User: The target is the large ribosomal subunit protein uL30-like ferredoxin-like fold domain-containing protein from the DPANN group.

Target sequence: MIAAVLIRGYVRARKDVIETLRRLNLKRKFNLVILEERPEIMGMLKKVQHYVTYGKISEELRKELIQKYGEQKVYRLKPPRGGFKRSIKLLRPLGELGQREEMDSLIRRMM

Starting nanobody: QVQLVESGGGLVQPGRSLRLSCAASGYNVKYYSSAWYRQAPGKQRELVASIYSDGSTDYADSVKGRFTISRDNGKNTVYLQMNSLKPEDTAVYYCNVRALDYWGQGTQVTVSS

Predicted complex (target, then binder):
């Protein structure tokens, strides 16, 4: 399972990026979606990588989300406690955007 | 232990209606996403409809406006109301609870004149 979080405003993004975010149900900042790790989904995430951060999620965190919120199509998270450590305008490793090894630590700070 | 039991399938003429039921036990349907899938002979299983913890729903394009997923939290049961049935709706219908990854045994729906 892959988790993706919208962290950058996209009002001025290209039209194809906006449409891809809509297809992923990523409409508001700090929306979280849980996705299957399929080639087409990974392609969509790469297309929007300048607006989202995404990566693997543990089964333990998935259960915690369900316990706290119920199982949702989209989770509306809070801004992360302590803020972002790096720029929300740059890809990893220099910034916060794009693919990361694991999403658990970021998501726990947003719950 | 989680158990899902589908019922309500059968043979019907085109244009008629059926209501499928999925009785759940071992968990509370209120807190989980439930879905109906269907599988026609020789085809892959496909998502038909979903209902989420907050009551929101999604449908496959092929069934929008004809099918309605719902649930009764008091009876711990999920339903699929199928209206205006077509021969291409013929399939085995399966109930699923997404996060727990449990499936029912399926109920056959056949739409034929």
């Amino acid at each position: 399972m892959i988790a993706a979080v919208l962290i950058r405003g996209y009002v001025r993004a290209r039209k194809d990026v906006i449409e891809t975010l809509r297809r992923l149900n990523l409409k508001r900042k700090f929306n979280l979606v849980i996705l299957e790790e399929r080639p087409e989904i990974m392609g969509m995430l790469k297309k929007v990588q300048h607006y989202v951060t995404y990566g693997k999620i543990s089964e333990e965190l998935r259960k915690e989300l369900i316990q706290k919120y119920g199982e949702q199509k989209v989770y509306r998270l809070k801004p992360p406690r302590g803020g972002f450590k790096r720029s929300i305008k740059l890809l990893r490793p220099l910034g916060e955007l794009g693919q990361r090894e694991e999403m658990d630590s970021l998501i726990r700070r947003m719950m | 232990q989680v158990q899902l039991v589908e019922s309500g399938g059968g043979l019907v003429q085109p244009g008629r209606s059926l209501r499928l039921s999925c009785a759940a036990s071992g968990y509370n349907v209120k807190y989980y996403s439930s879905a109906w899938y269907r599988q026609a002979p020789g085809k892959q299983r496909e998502l038909v409809a979903s209902i989420y913890s907050d009551g929101s729903t999604d449908y496959a394009d092929s069934v929008k406006g004809r099918f309605t997923i719902s649930r009764d939290n008091g009876k711990n049961t999920v339903y699929l109301q199928m209206n205006s049935l077509k021969p291409e709706d013929t399939a085995v219908y399966y109930c699923n609870v997404r996060a727990l990854d449990y499936w029912g045994q399926g109920t056959q729906v056949t739409v034929s004149s």

Reply: Every structure and binding effect described here is computed rather than measured.

User: With each chain numbered sequentially, the first step puts Tyr52Asn + Asp54Leu + Asp58Tyr + Arg98Lys into the binder. What happens?

Reply: Binding is predicted to diminish sharply, so the starting design remains the current lead. In its CDR2 loop, Tyr52 lies against target Gln72 and Lys73, Asp54 touches target Gln72, and Asp58 forms a salt bridge with target Lys73. Binder Arg98 only grazes the target. The variant cannot be placed reliably, leaving its contacts unknown, but losing both the ring at 52 and the charge pair may be costly.

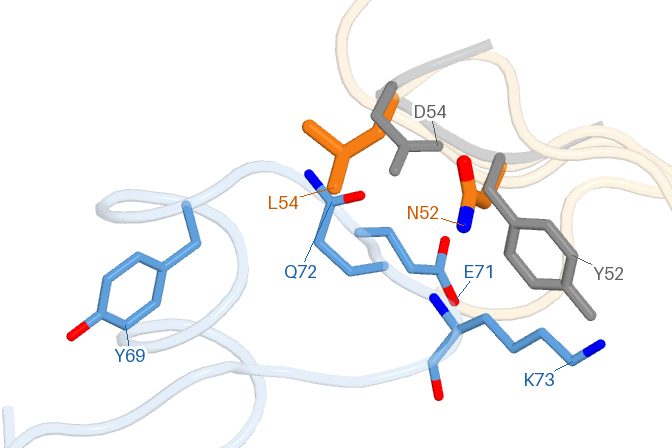
Tyr52Asn + Asp54Leu are overlaid on the earlier pose near target Glu71, Gln72 and Lys73, with old side chains gray, new ones orange and target residues blue. Here and below, any dashes link polar atoms that lie close in one sampled model; some don't hold up in repeat predictions, and the text doesn't count them.

User: What about Tyr31Phe + Tyr32Ser + Ser53Gly + Asp58Phe?

Reply: These swaps are predicted to diminish binding greatly. In the current lead, Tyr31 and Ser53 hydrogen-bond through their backbones to the backbone of target Glu71, while Tyr32 rests on target Ile66. No dependable pose emerges afterward. Serine may be too small to cover the isoleucine, and glycine may loosen a loop that needs to hold its backbone in place.

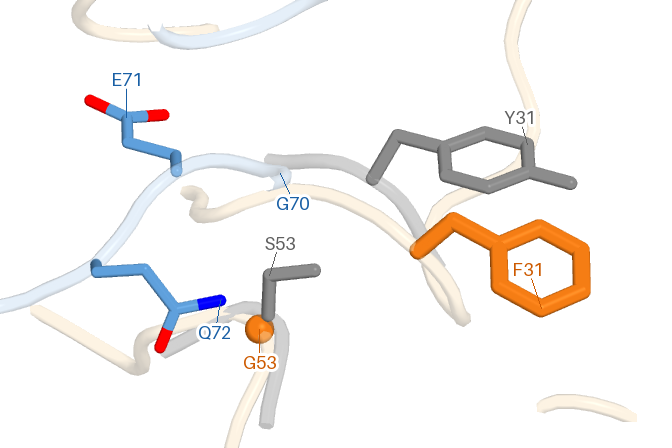
Ser53Gly + Tyr31Phe appear beside target Gly70, Glu71 and Gln72.

User: How does Tyr32His + Ser33Thr + Asp58Glu + Arg98Val fare?

Reply: Predicted binding diminishes steeply. Binder Ser33 normally sits against target Glu71 and hydrogen-bonds to it through its own backbone. Threonine adds a branch there, histidine offers target Ile66 a more polar ring, and glutamate lengthens the acid facing target Lys73. With the new arrangement uncertain, none can be singled out.

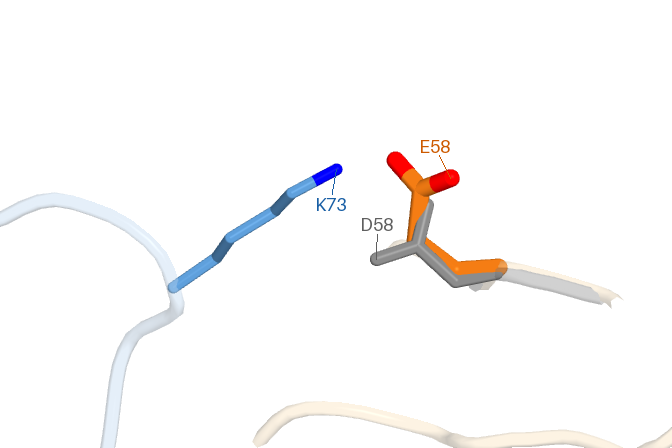
Asp58Glu is laid onto the earlier pose next to target Lys73.

User: And Tyr52Gln + Asp54Tyr?

Reply: The pair is predicted to diminish binding by a wide margin. Both original binder residues touch target Gln72, and the variant has no trustworthy placement. A ring at 54 apparently does not make up for removing the one at 52, although either swap could be harmful alone.

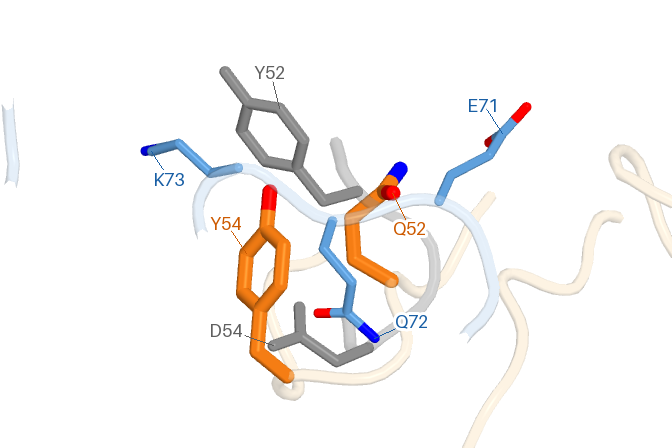
Asp54Tyr + Tyr52Gln are shown with target Glu71, Gln72 and Lys73.

User: What comes of Tyr32Arg + Ser33Arg + Tyr52Leu + Arg98Ser?

Reply: Modelled binding is greatly diminished. The binder gives up the rings that cover target Ile66, Gln72 and Lys73, and no clear contacts can be assigned in their place. Arginine could suit the acidic target Glu71, but any such benefit seems outweighed here.

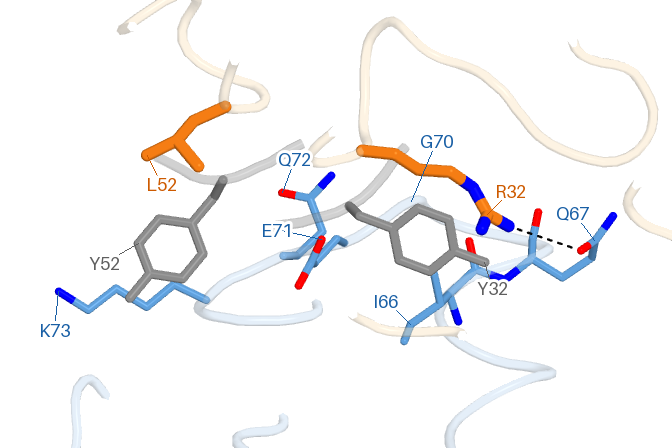
Tyr32Arg + Tyr52Leu are drawn near target Ile66, Glu71, Gln72 and Lys73.

User: The next step is Tyr32Lys + Ser33Arg + Tyr52Trp + Ser53Asn. What does it do?

Reply: It is predicted to diminish binding severely, with no settled pose. Binder position 52 stays aromatic, but the tyrosine on target Ile66 is gone, and asparagine adds bulk where binder Ser53 nestles against target Gly70 and Glu71. Either might matter, though four simultaneous swaps say little about each one.

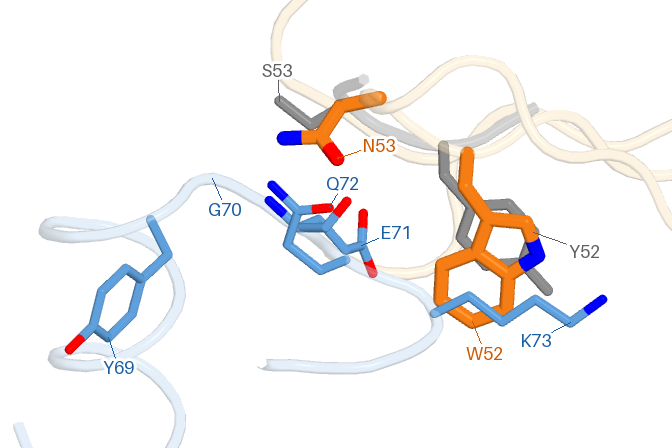
Tyr52Trp + Ser53Asn appear along target Tyr69 through Lys73.

User: What about Tyr31Ser + Ser53Gly + Asp58Glu + Ala99Met?

Reply: Binding is expected to diminish heavily. In the binder's CDR3 loop, Ala99 just brushes target Arg62, Ile66 and Glu71. Methionine might crowd that spot, and the swaps at 31 and 53 might unsettle the backbone bonds to target Glu71, but the variant's placement is too uncertain to tell.

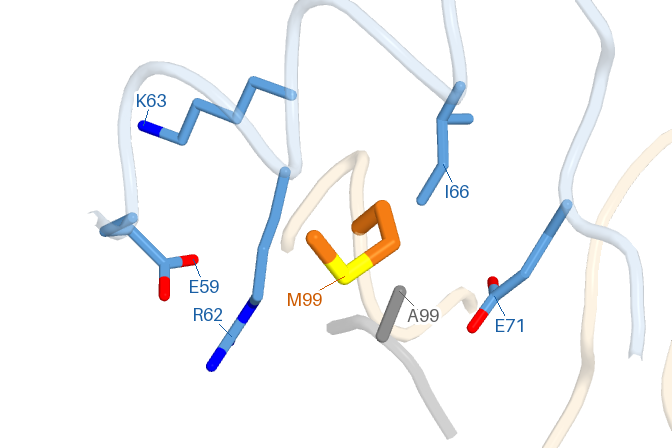
Ala99Met is shown among target residues including Arg62, Ile66 and Glu71.

User: How does Ser33Asp + Asp58Phe compare?

Reply: Its predicted binding falls far below the current lead's. There is no reliable pose, but charge offers a plausible reason. Aspartate at binder position 33 puts an acid beside target Glu71, while phenylalanine removes the acid paired with target Lys73.

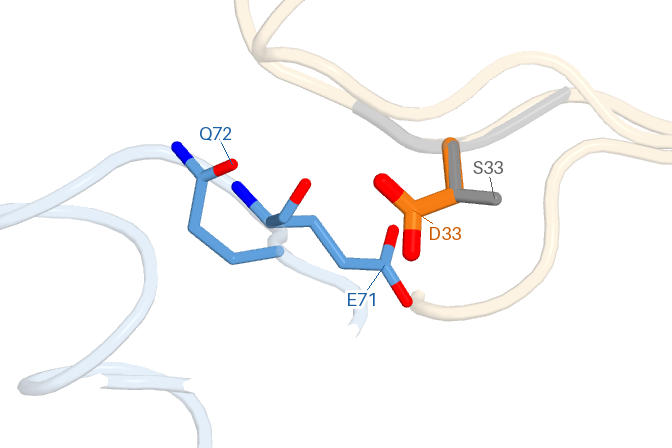
Ser33Asp is overlaid on the earlier pose by target Glu71 and Gln72.

User: And Tyr52Gln + Ala99Tyr?

Reply: This is predicted to diminish binding sharply. The binder loses its ring against target Gln72 and Lys73 and gains one where a methyl group sits near target Arg62 and Ile66. Lost packing and crowding are both possible, with the new contacts unresolved.

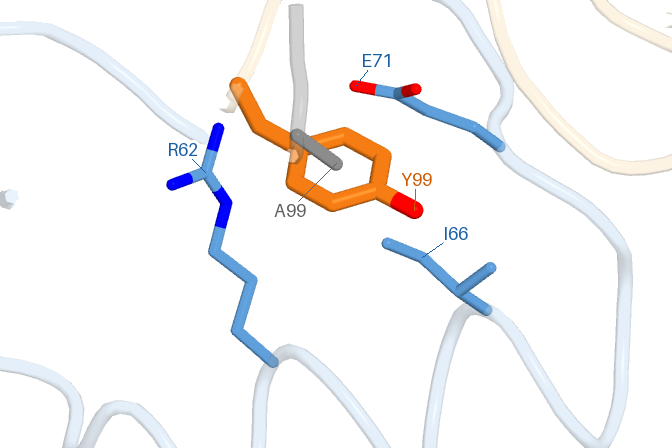
Ala99Tyr is set onto the earlier pose with target Arg62, Ile66 and Glu71.

User: What does Ser33Ala + Asp54Glu + Arg98Gly + Ala99Tyr do?

Reply: Computed binding diminishes greatly, and no credible pose results. All four original binder residues lie near target Glu71 or Gln72. The binder's Tyr32, Tyr52 and Asp58 are untouched, so keeping those rings and that acid is apparently not enough.

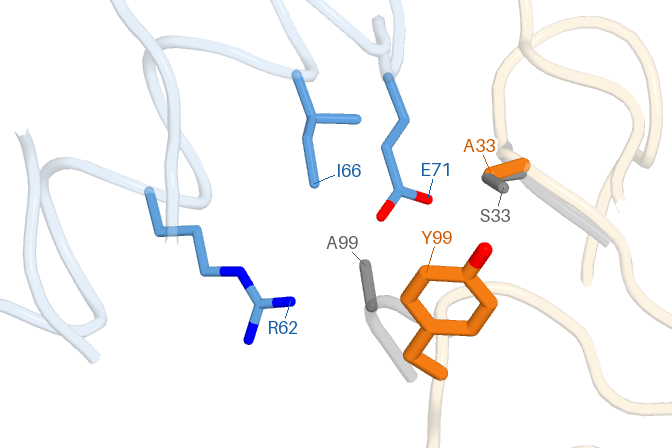
Ala99Tyr + Ser33Ala are superimposed on the earlier pose near target Arg62, Ile66 and Glu71.

User: What about Tyr32Gly + Asp58Gly?

Reply: These are predicted to diminish binding drastically. Glycine has no side chain to cover target Ile66 or pair with target Lys73, and it makes the backbone more flexible. Either effect could explain why the variant finds no definite placement.

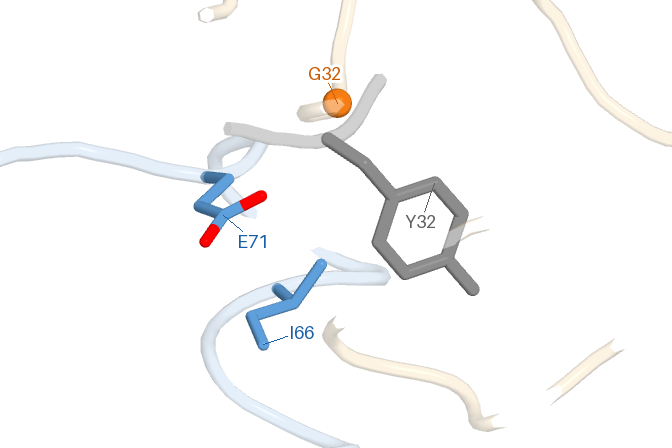
Tyr32Gly is drawn with target Ile66 and Glu71.

User: How does Tyr52Trp + Asp54Asn fare?

Reply: It is predicted to boost binding and becomes the current lead, carrying both swaps forward. Where binder Tyr52 covers target Gln72 and Lys73, the broader tryptophan also reaches target Glu71. Binder Asn54 keeps the contact with target Gln72 and adds hydrogen bonds to it from both backbone and side chain. An amide can donate a hydrogen bond where a charged aspartate side chain only accepts, which may suit the glutamine. The swaps arrive together, so their shares of the gain are unknown.

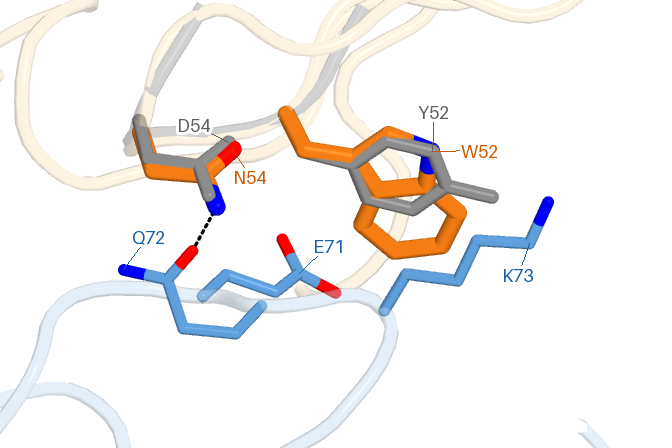
Tyr52Trp + Asp54Asn appear beside target Glu71, Gln72 and Lys73.

User: From there, what comes of Ser33Arg + Trp52Val + Ser53Arg + Asp58Glu?

Reply: Predicted binding diminishes steeply, and the pose becomes uncertain. Valine probably cannot span target Glu71 through Lys73 as tryptophan does, and arginine may be too large for the place binder Ser53 occupies against target Gly70.

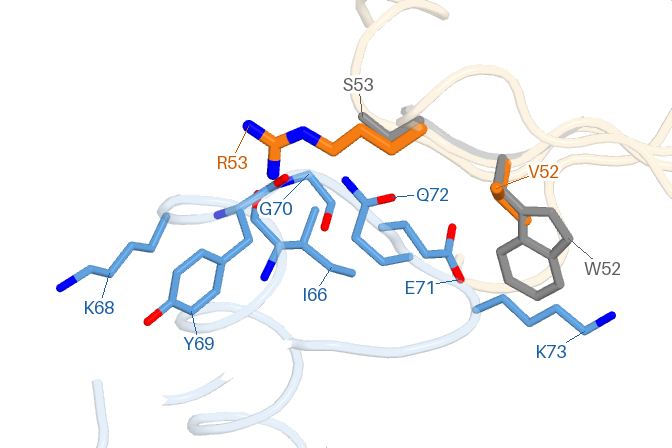
Ser53Arg + Trp52Val are laid onto the earlier pose near target Gly70, Glu71, Gln72 and Lys73.

User: And Tyr32Arg + Ser33Gly + Asn54Pro + Asp58His?

Reply: This step is predicted to diminish binding severely. It removes the ring on target Ile66 and the acid facing target Lys73, and proline lacks the hydrogen-bond donors that binder Asn54 can offer target Gln72. These remain possible causes, since the variant's contacts cannot be established.

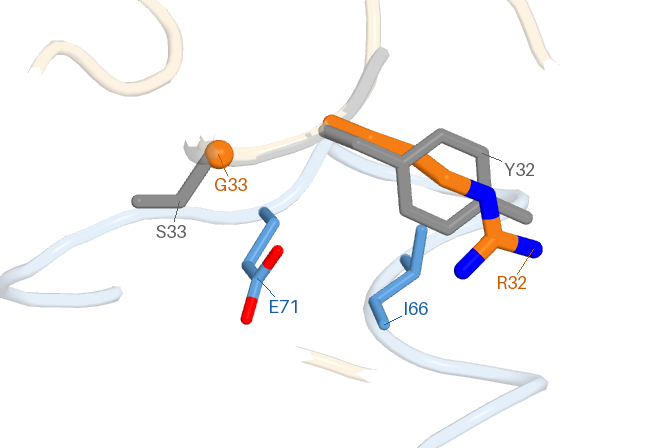
Tyr32Arg + Ser33Gly are overlaid on the earlier pose with target Ile66 and Glu71.

User: What about Tyr31Phe + Tyr32Arg + Ser53Gly + Asn54Tyr?

Reply: Expected binding is much diminished, with no dependable pose. The binder loses the amide bonded to target Gln72 and the tyrosine resting on target Ile66. Glycine at 53 may also slacken the backbone pairing with target Glu71.

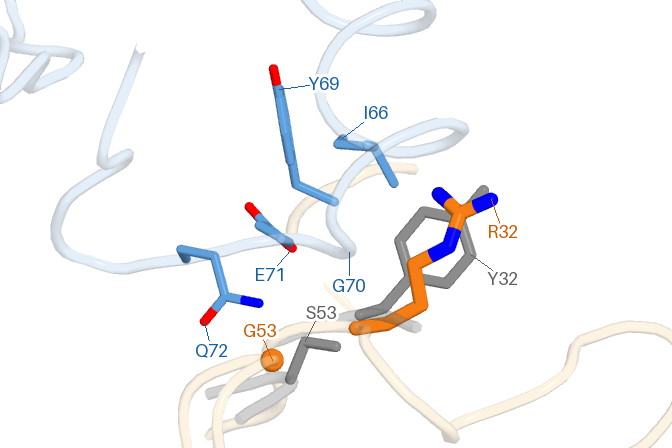
Ser53Gly + Tyr32Arg are set onto the earlier pose near target Ile66, Gly70 and Glu71.

User: What does Tyr31Arg + Asp58Asn do?

Reply: Predicted binding is about unchanged, so neither swap is kept. Binder Arg31 preserves the backbone bond to target Glu71 and adds a hydrogen bond to the backbone of target Gln67. Meanwhile, the salt bridge to target Lys73 dwindles to a faint touch from binder Asn58. A gain and a loss may cancel, and the bridge appears dispensable in this combination.

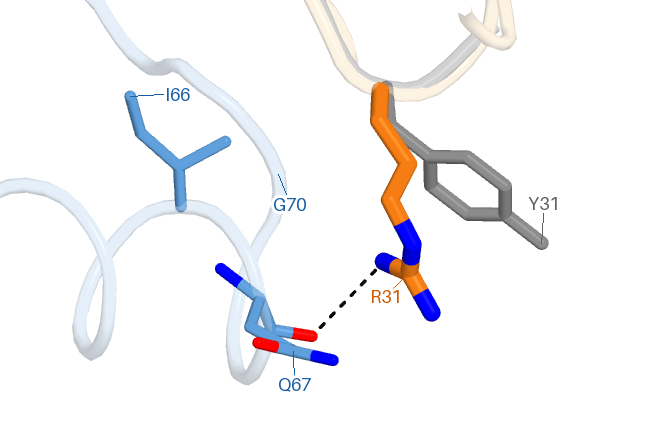
Tyr31Arg is shown with target Ile66, Gln67 and Gly70.

User: How does Tyr31Arg + Ser33Arg + Ser53Ala + Arg98Lys compare?

Reply: Together they are predicted to boost binding, and all four enter the current lead. Binder Arg31 keeps its backbone bond to target Glu71 and now hydrogen-bonds to the backbones of target Ile66 and Gln67. These lie near the end of a helix, where exposed carbonyls tend to welcome a positive donor. Binder Lys98 forms a salt bridge with target Glu36, whereas Arg98 only skims target Glu71.

Binder Arg33 and Ala53 retain the contacts of the serines they replace, both with target Glu71 and, for Ala53, with target Gly70. The new bonds may explain the gain, but no swap is isolated. Ser33Arg also appears in three heavily diminished variants, which suggests that its companions matter.

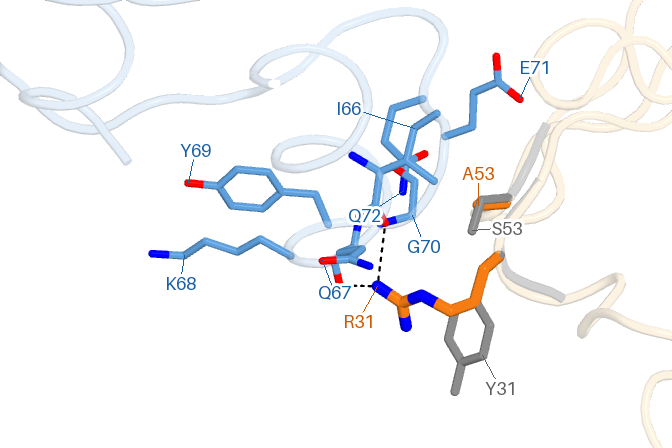
Tyr31Arg + Ser53Ala appear along target Ile66 through Gln72.

User: And Asn54Asp + Ala99Gly?

Reply: Modelled binding holds roughly level, and the current lead stays. Binder Asp54 still touches target Gln72 but loses the hydrogen bonds to it, while the backbone of binder Gly99 gains bonds to target Arg62 and Glu71. Binder Lys98 also leaves target Glu36 to lie against target Glu71. These exchanges may offset one another.

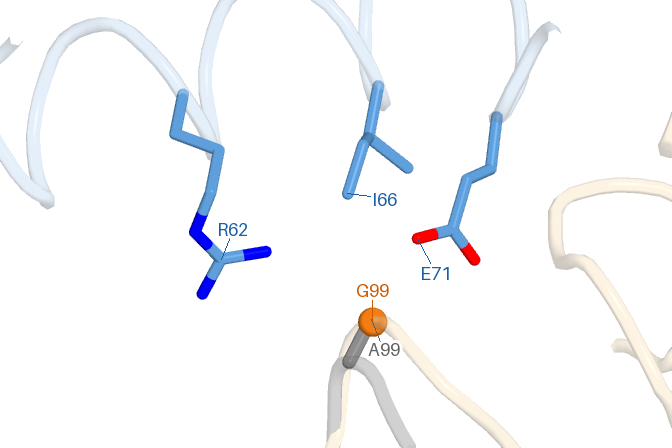
Ala99Gly is drawn beside target Arg62, Ile66 and Glu71.

User: What comes of Tyr32Phe + Arg33Phe + Asp58Gln + Lys98Leu?

Reply: Binding is predicted to diminish sharply, and the variant cannot be positioned with confidence. The swaps remove the charges paired with target Lys73 and Glu36, put a nonpolar ring by target Glu71, and strip the hydroxyl from the ring on target Ile66. So much lost polarity probably suits this charged surface poorly.

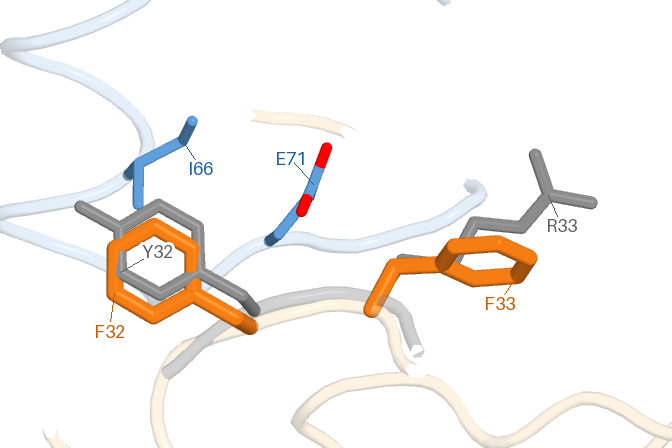
Tyr32Phe + Arg33Phe are shown with target Ile66 and Glu71.

User: Which design is best overall?

Reply: It is the one carrying Tyr31Arg + Ser33Arg + Tyr52Trp + Ser53Ala + Asp54Asn + Arg98Lys. This set is predicted to boost binding greatly over the start, with moderate confidence in the modelled interface.

Final sequence: QVQLVESGGGLVQPGRSLRLSCAASGYNVKRYRSAWYRQAPGKQRELVASIWANGSTDYADSVKGRFTISRDNGKNTVYLQMNSLKPEDTAVYYCNVKALDYWGQGTQVTVSS

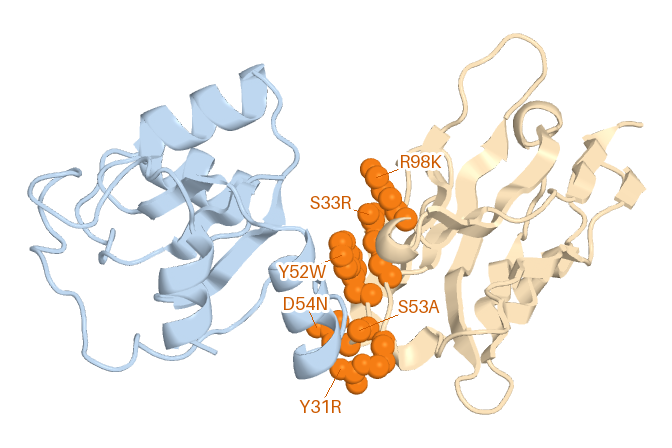
The whole final complex shows the target in pale blue and the binder in pale orange, with side chains that differ from the start as orange spheres.

User: What does this target want from a binder?

Reply: The predictions favor a binder that grips the target loop from Gly70 to Lys73 and the end of the helix before it. Target Glu71 is the hub, hydrogen-bonded by the binder backbone at 31, 33 and 53. On the binder, the favored combination has arginine at 31 to reach the helix backbone, tyrosine at 32 over target Ile66, and a broad aromatic at 52 across the loop. It has a small alanine at 53 and an amide at 54 for target Gln72, and it accommodates arginine at 33. Binder Asp58 and Lys98 supply opposite charges for target Lys73 and Glu36, although either bridge can be lost with little predicted change when other bonds appear.

The predictions disfavor binder variants that replace Tyr32, lose the ring at 52, put an acid at 33, use glycine or a larger residue than serine at 53, or add bulk at 54 or 99. Every step combines swaps, so these are patterns to treat cautiously rather than isolated effects. What fares best in the models is keeping the backbone bonds and aromatic packing while adding polar contacts around them.